# Side-chain swaps in a nanobody against a molybdate transport regulator

## The starting design

The starting design was a 116-residue nanobody modelled against a largely helical surface of a molybdate transport system regulatory protein from Bacteroidota. All structures and outcomes here were computed, not measured at the bench.

Target sequence: MENLKIEGYIWLETTNGLKIGRGRAKLLNCIDKTGSIAAAAREIGIPYRKAWGMVKEMNEFSNTALVFKNLGGKNGGGAFLTKEGKKIVEKYKKINGQFILFKSNTL

Starting nanobody: EVQLQASGGGLVQAGGSLRLSCAASRSLSMLLSIGWYRQAPGKQRELVASIDDINGALYPDSVKGRFAISRDNAENTVYLQMNSLKPEDTAVYYCNTEDLDDRSFWGQGTQVTVSS

The predicted pose of the binder on its target:
Amino acid sequence: MENLKIEGYIWLETTNGLKIGRGRAKLLNCIDKTGSIAAAAREIGIPYRKAWGMVKEMNEFSNTALVFKNLGGKNGGGAFLTKEGKKIVEKYKKINGQFILFKSNTL
Amino acid sequence: EVQLQASGGGLVQAGGSLRLSCAASRSLSMLLSIGWYRQAPGKQRELVASIDDINGALYPDSVKGRFAISRDNAENTVYLQMNSLKPEDTAVYYCNTEDLDDRSFWGQGTQVTVSS
Repeated sequence: MENLKIEGYIWLETTNGLKIGRGRAKLLNCIDKTGSIAAAAREIGIPYRKAWGMVKEMNEFSNTALVFKNLGGKNGGGAFLTKEGKKIVEKYKKINGQFILFKSNTL
Repeated sequence: EVQLQASGGGLVQAGGSLRLSCAASRSLSMLLSIGWYRQAPGKQRELVASIDDINGALYPDSVKGRFAISRDNAENTVYLQMNSLKPEDTAVYYCNTEDLDDRSFWGQGTQVTVSS
């Protein structure tokens, strides 16, 4: 008989039911690193429209916006994580890391 | 679809070192994670190292301090440096990755044999 393994994925869920899993966490982390939704989309390999839609959904279905945009015209355009956005990425990092190691345990 | 090619296995004496390589067919930045697993005969496949952009490198206690995972984004390659090898480390080693759609891909294994 084969030994059993723990399998699964973990996500954080906001009060409004938005699920922040690995993909959304990766996009947020990359926006924080690059300062741009377009640059983040290029780096992770998705179309800009998809990345923008993900940001719009995250902002719409969170009590506090996770990403704000600094529109071009004054100091150039950009996108940045809000304090809540940074907090969610940090919480996700901690929990997902624990879950990865938890899944590695033998049952 | 992601193709992975693991290499670098071989025969080594206890206390020795080996470095495994896992070449990916896609930029590492497009992947959610890359992990090294091993499977000894009659045993369950187990994680030995994981690396991603969010968590960095993670290791179970059985190899922590002896194994090190790293990546070279220019070469789309992830490495596993294995030091202070023990006979208990004898196994087939596999690399695995997951893409943004949570699809999992496995490379072919590379045999590591540690003699006493």

Residues are numbered sequentially along each chain, not by an antibody scheme. The nanobody's CDR1 lay over target R22, K26 and E43 to G45. CDR2 reached from target K26 to the helix carrying K93, N96 and I100, while CDR3 met target Y9, R22 and I44. Framework Q44 touched the target's N-terminal loop, and framework L47 rested against target S104.

Each round was compared with the working design, the best one so far.

## Round 1: S29→V and L32→M

The CDR1 swaps S29→V and L32→M came out behind in the prediction. S29 had hydrogen-bonded to the backbone of target E43, and L32 had rested against target R22 and K26. Valine lacks serine's hydroxyl, which may have mattered, but the variant could not be placed reliably and neither swap was tested alone.

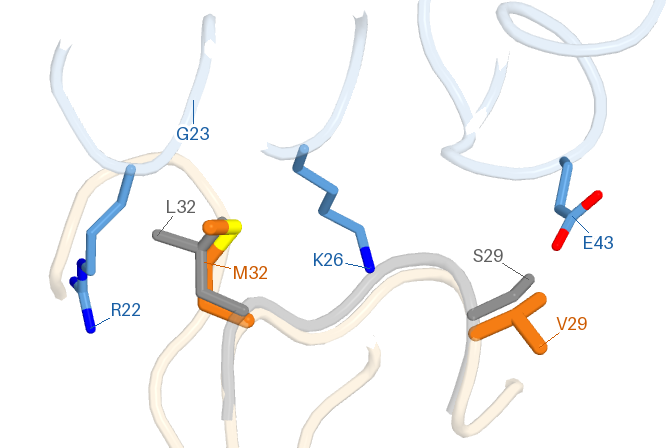
S29→V and L32→M are shown with old side chains in gray, new ones in orange, and target R22, G23, K26 and E43 in blue. Here and below, any dashes link polar atoms that lie close in one sampled model; only those that persist from model to model count as bonds in the text.

## Round 2: N55→H and D102→R

Pairing N55→H in CDR2 with D102→R in CDR3 also put the variant behind. N55 had hydrogen-bonded to target N96 and the K93 backbone, while D102 had formed a salt bridge with target R22. No dependable pose emerged. Repulsion between the arginines is a plausible cause, as is disruption of the asparagine's bonds.

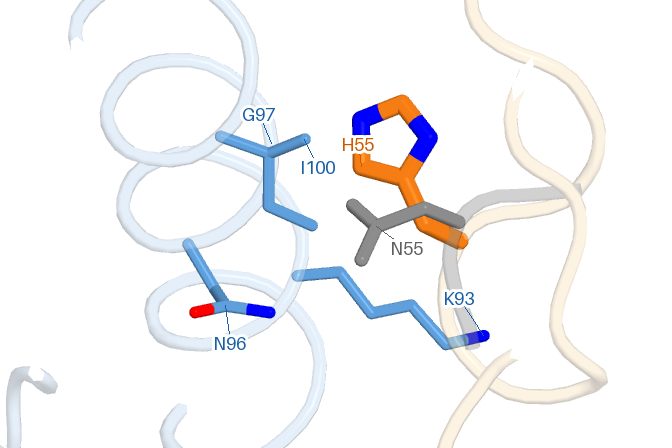
N55→H is shown with target K93, N96, G97 and I100.

## Round 3: L31→V

L31→V in CDR1 came out far behind. L31 had bonded to target K26 through its backbone, which valine shares, so that contact does not explain the result. The variant's placement was uncertain, and a shorter, β-branched side chain may have altered the loop's shape.

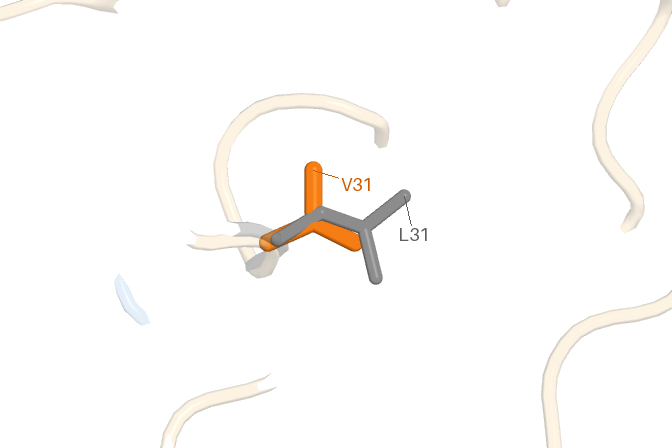
L31→V is shown with no target residue near enough to draw.

## Round 4: L58→V and D102→G

With L58→V in CDR2 and D102→G in CDR3, the design fell behind in the prediction. L58 had covered target G97 and I100, whereas valine met L101 instead. Glycine gave up the salt bridge to target R22 and only grazed Y9. Trimming either side chain could have been responsible.

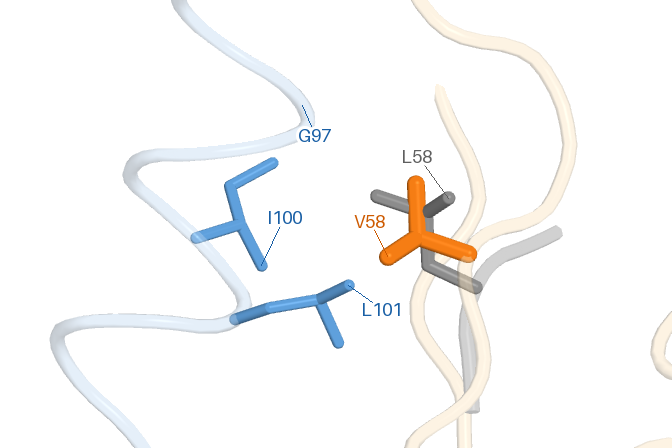
L58→V appears beside target G97, I100 and L101.

## Round 5: D52→R

The prediction put D52→R in CDR2 far behind. D52 had only brushed target I100, yet the arginine variant had no well-defined pose. A long, positive side chain probably crowded the site or was repelled by nearby target R22.

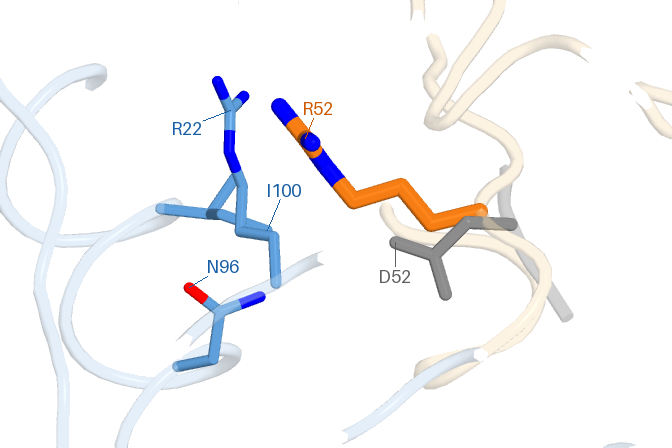
D52→R is drawn with target R22, N96 and I100.

## Round 6: S29→E and E98→Q

S29→E in CDR1 and E98→Q in CDR3 together finished far behind. The first replaced the serine bonded to target E43 with a residue of the same charge as E43. The second removed the charge that had paired with target R22. Either could have hurt, and no trustworthy pose was available to distinguish them.

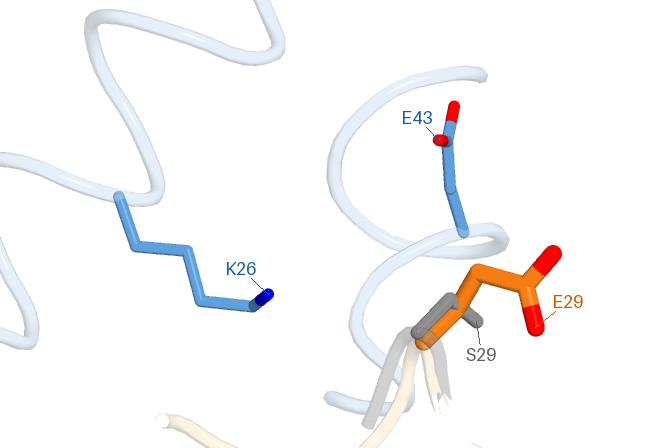
S29→E is shown near target K26 and E43.

## Round 7: S29→R and D53→S

The variant carrying S29→R in CDR1 and D53→S in CDR2 trailed by a wide margin. It lacked both the small hydroxyl side chain beside target E43 and the carboxylate that had paired with target K26. Its position on the target was unresolved, and the effects could not be separated.

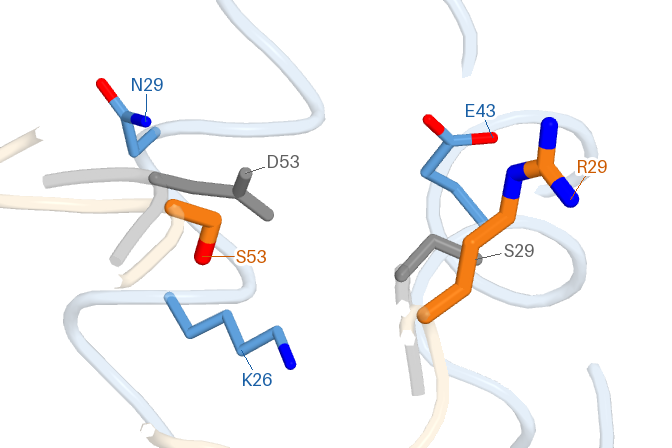
S29→R and D53→S appear with target K26, N29 and E43.

## Round 8: S29→R and N55→L

Combining S29→R with N55→L in CDR2 also came out far behind, again without a reliable pose. Leucine cannot reproduce the amide's hydrogen bonds to target K93 and N96. The recurrence of S29→R cast suspicion on the arginine too, without isolating it. The starting sequence remained the working design.

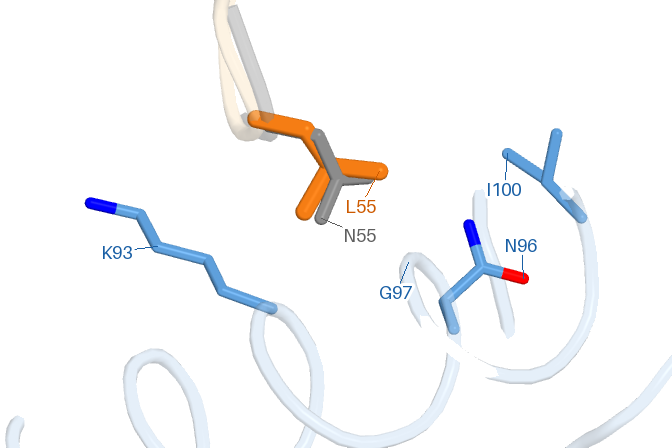
N55→L is drawn beside target K93, N96, G97 and I100.

## Round 9: L32→F and D102→Y

L32→F in CDR1 with D102→Y in CDR3 came out ahead in the prediction. F32 lay against target R22, though without leucine's contact to K26. Y102 stayed against target Y9 and exchanged the R22 salt bridge for packing, while the backbone of binder D99 gained a hydrogen bond to R22.

Aromatic rings suit arginine's flat, charged head and aliphatic stem, so enclosing R22 may have outweighed the lost charge pair. Both swaps entered the working design, with their separate shares unknown.

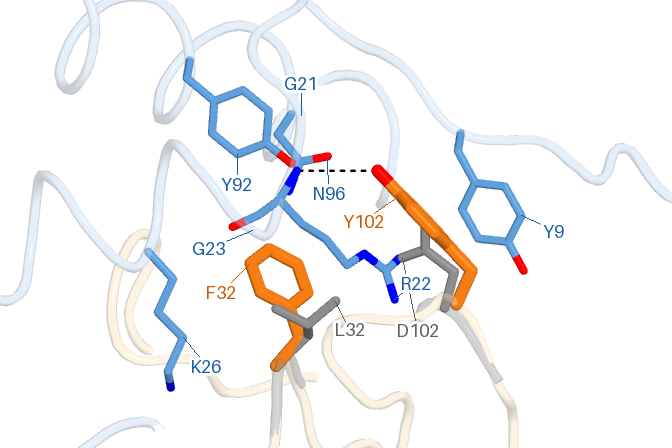
L32→F and D102→Y are shown among target residues including Y9, R22, K26 and Y92.

## Round 10: D52→S

D52→S in CDR2 moved the design ahead and was kept. Aspartate had skimmed target I100, and serine made no persistent contact, so direct contacts do not explain the gain. Given the earlier arginine result, a small, neutral residue may suit this position by avoiding both bulk and an unpaired charge.

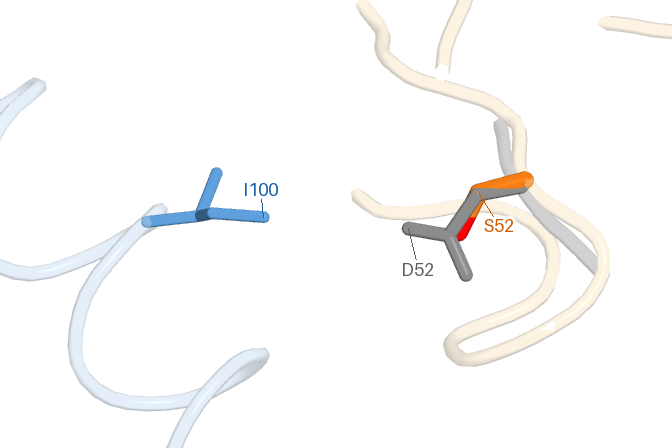
D52→S is shown with target I100.

## Round 11: M30→H and Y59→L

The prediction placed M30→H in CDR1 with Y59→L in CDR2 ahead. Histidine lay against target I44 and G45 as methionine had, and leucine, like tyrosine, only grazed target L101. These unchanged contacts left the improvement unexplained and credited neither swap in particular. Both were carried forward.

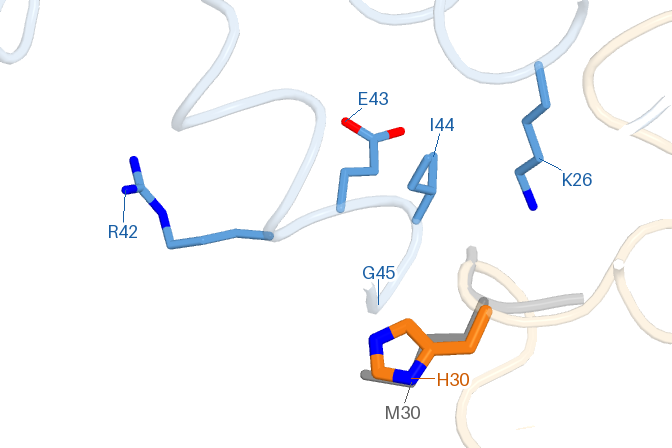
M30→H appears with target K26, R42, E43, I44 and G45.

## Round 12: E98→S

On its own, E98→S in CDR3 fell far behind the working design. The salt bridge to target R22 became a hydrogen bond, and framework Q44 lost its bond to the backbone of target N3. With position 102 now neutral, E98 had been R22's remaining charged partner, and a hydroxyl was apparently a poor substitute.

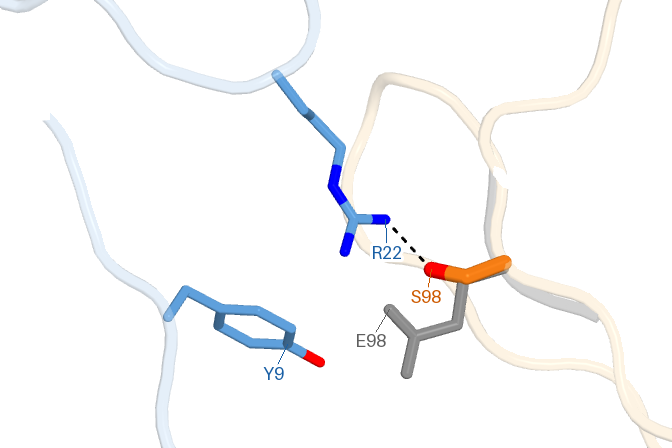
E98→S is drawn with target Y9 and R22.

## Round 13: S29→R and I54→K

S29→R in CDR1 with I54→K in CDR2 came out far behind in the prediction. I54 had nestled among target A25, N29, Y92 and K93, where lysine would bring positive charge close to target K26 and K93. That may have been costly, but the variant had no credible pose and also lacked the serine facing target E43.

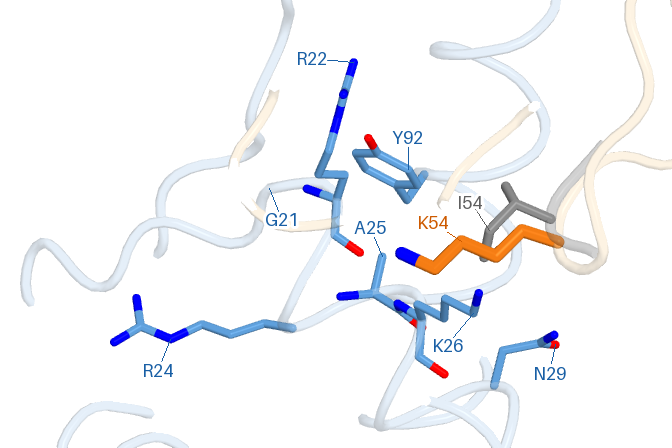
I54→K is laid onto the earlier design's pose, among target residues including A25, K26, N29 and Y92.

## Round 14: L59→Y and Y102→D

Restoring starting residues through L59→Y and Y102→D left the design far behind. Position 59 stayed marginal against target L101. D102 recovered its salt bridge to target R22, but tyrosine's packing against R22 and its hydrogen bond to that residue's backbone disappeared, as did the bond from binder D99. The contact changes pointed toward position 102.

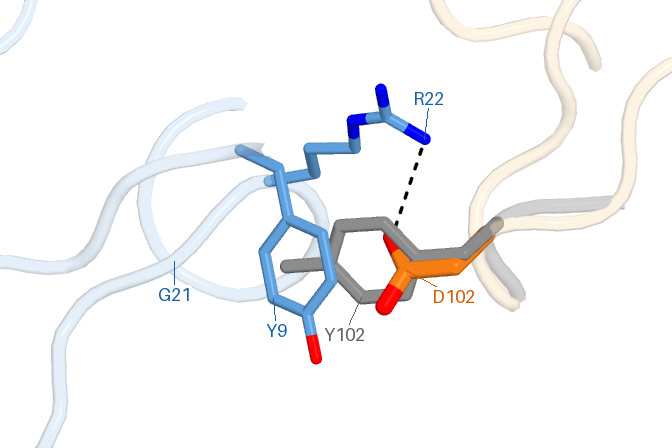
Y102→D is shown with target Y9, G21 and R22.

## Round 15: F32→I

F32→I in CDR1 landed well behind, by a large margin. Isoleucine still touched target R22, while target K26 gained contact with binder I54 and lost it with binder L100. Hydrophobic contact alone thus seemed insufficient, and the broad, flat ring probably fitted the arginine better than a branched chain.

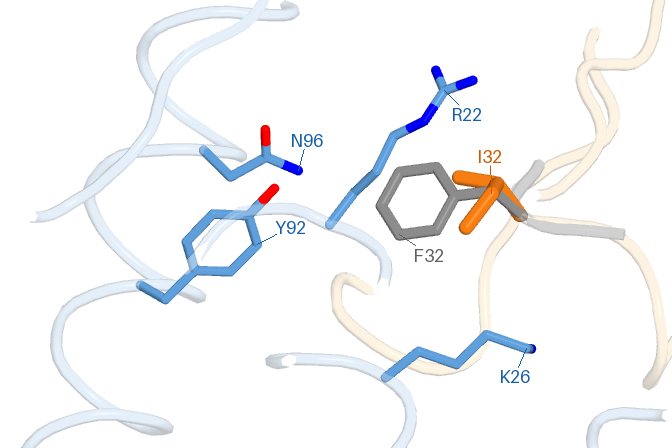
F32→I appears with target R22, K26, Y92 and N96.

## Round 16: S29→Q and Y102→V

S29→Q in CDR1 and Y102→V in CDR3 came out behind. Glutamine kept the backbone bond to target K26 and still touched E43, but no longer bonded to the E43 backbone. Valine met target Y9 and R22 without tyrosine's bond to the R22 backbone. Either missing hydroxyl could account for the decline.

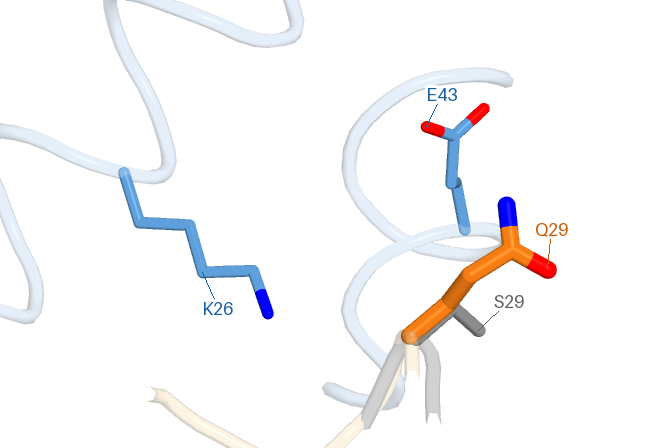
S29→Q is drawn beside target K26 and E43.

## Round 17: Y102→D

Made alone, Y102→D in CDR3 came out far behind in the prediction. The salt bridge to target R22 again replaced tyrosine's packing and hydrogen bond there, and binder D99 again lost its bond to R22. This isolated the value of Y102 in the working design and suggested that its removal was enough to explain round 14.

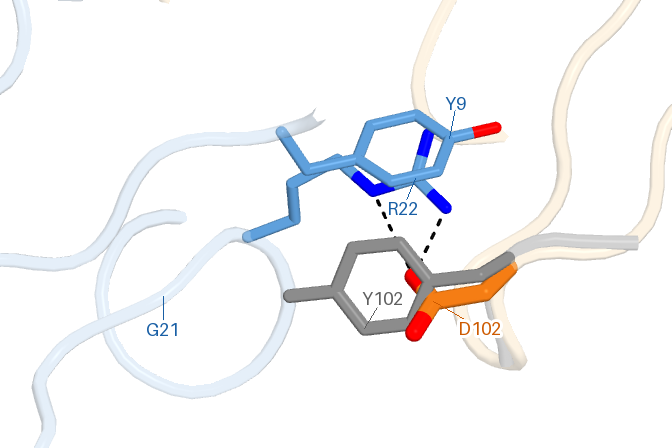
Y102→D appears beside target Y9, G21 and R22.

## The final design

The best design was that of round 11, carrying M30→H, L32→F, D52→S, Y59→L and D102→Y. It came out far ahead of the start, with a confidently predicted interface.

Final nanobody: EVQLQASGGGLVQAGGSLRLSCAASRSLSHLFSIGWYRQAPGKQRELVASISDINGALLPDSVKGRFAISRDNAENTVYLQMNSLKPEDTAVYYCNTEDLDYRSFWGQGTQVTVSS

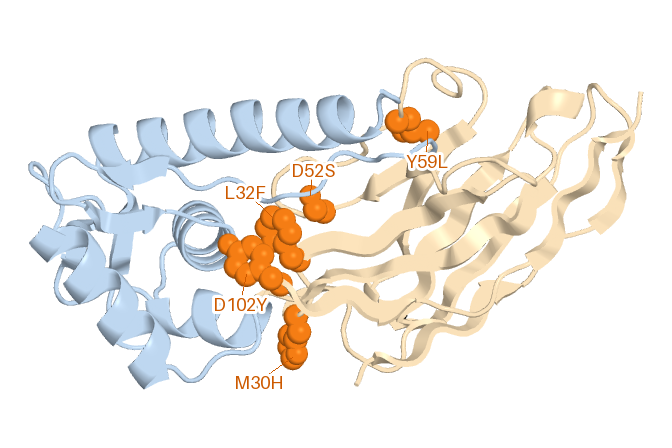
The whole final complex is shown with the target in pale blue, the binder in pale orange, and side chains that differ from the start as orange spheres.

## What this target wants from a binder

The predictions favor surrounding target R22 with aromatic rings at binder positions 32 and 102 and a negative charge at 98. Single swaps at each of these positions were very costly, even one that added a salt bridge. They also favor small, neutral serine at 52 and leucine over valine at 31. H30 and L59 are supported only as a pair.

Less certainly, because the evidence came from paired swaps, they favor serine at 29 for the target E43 backbone, asparagine at 55 for target K93 and N96, and hydrophobic side chains at 54 and 58 against the helices. Binder D53 remains ambiguous, having begun paired with target K26 and ended near the like-charged E43.

The changes to avoid, according to the predictions, are removing the rings or the charge around target R22, placing arginine at 52, and probably adding bulk at 29 or positive charge beside the target's basic residues.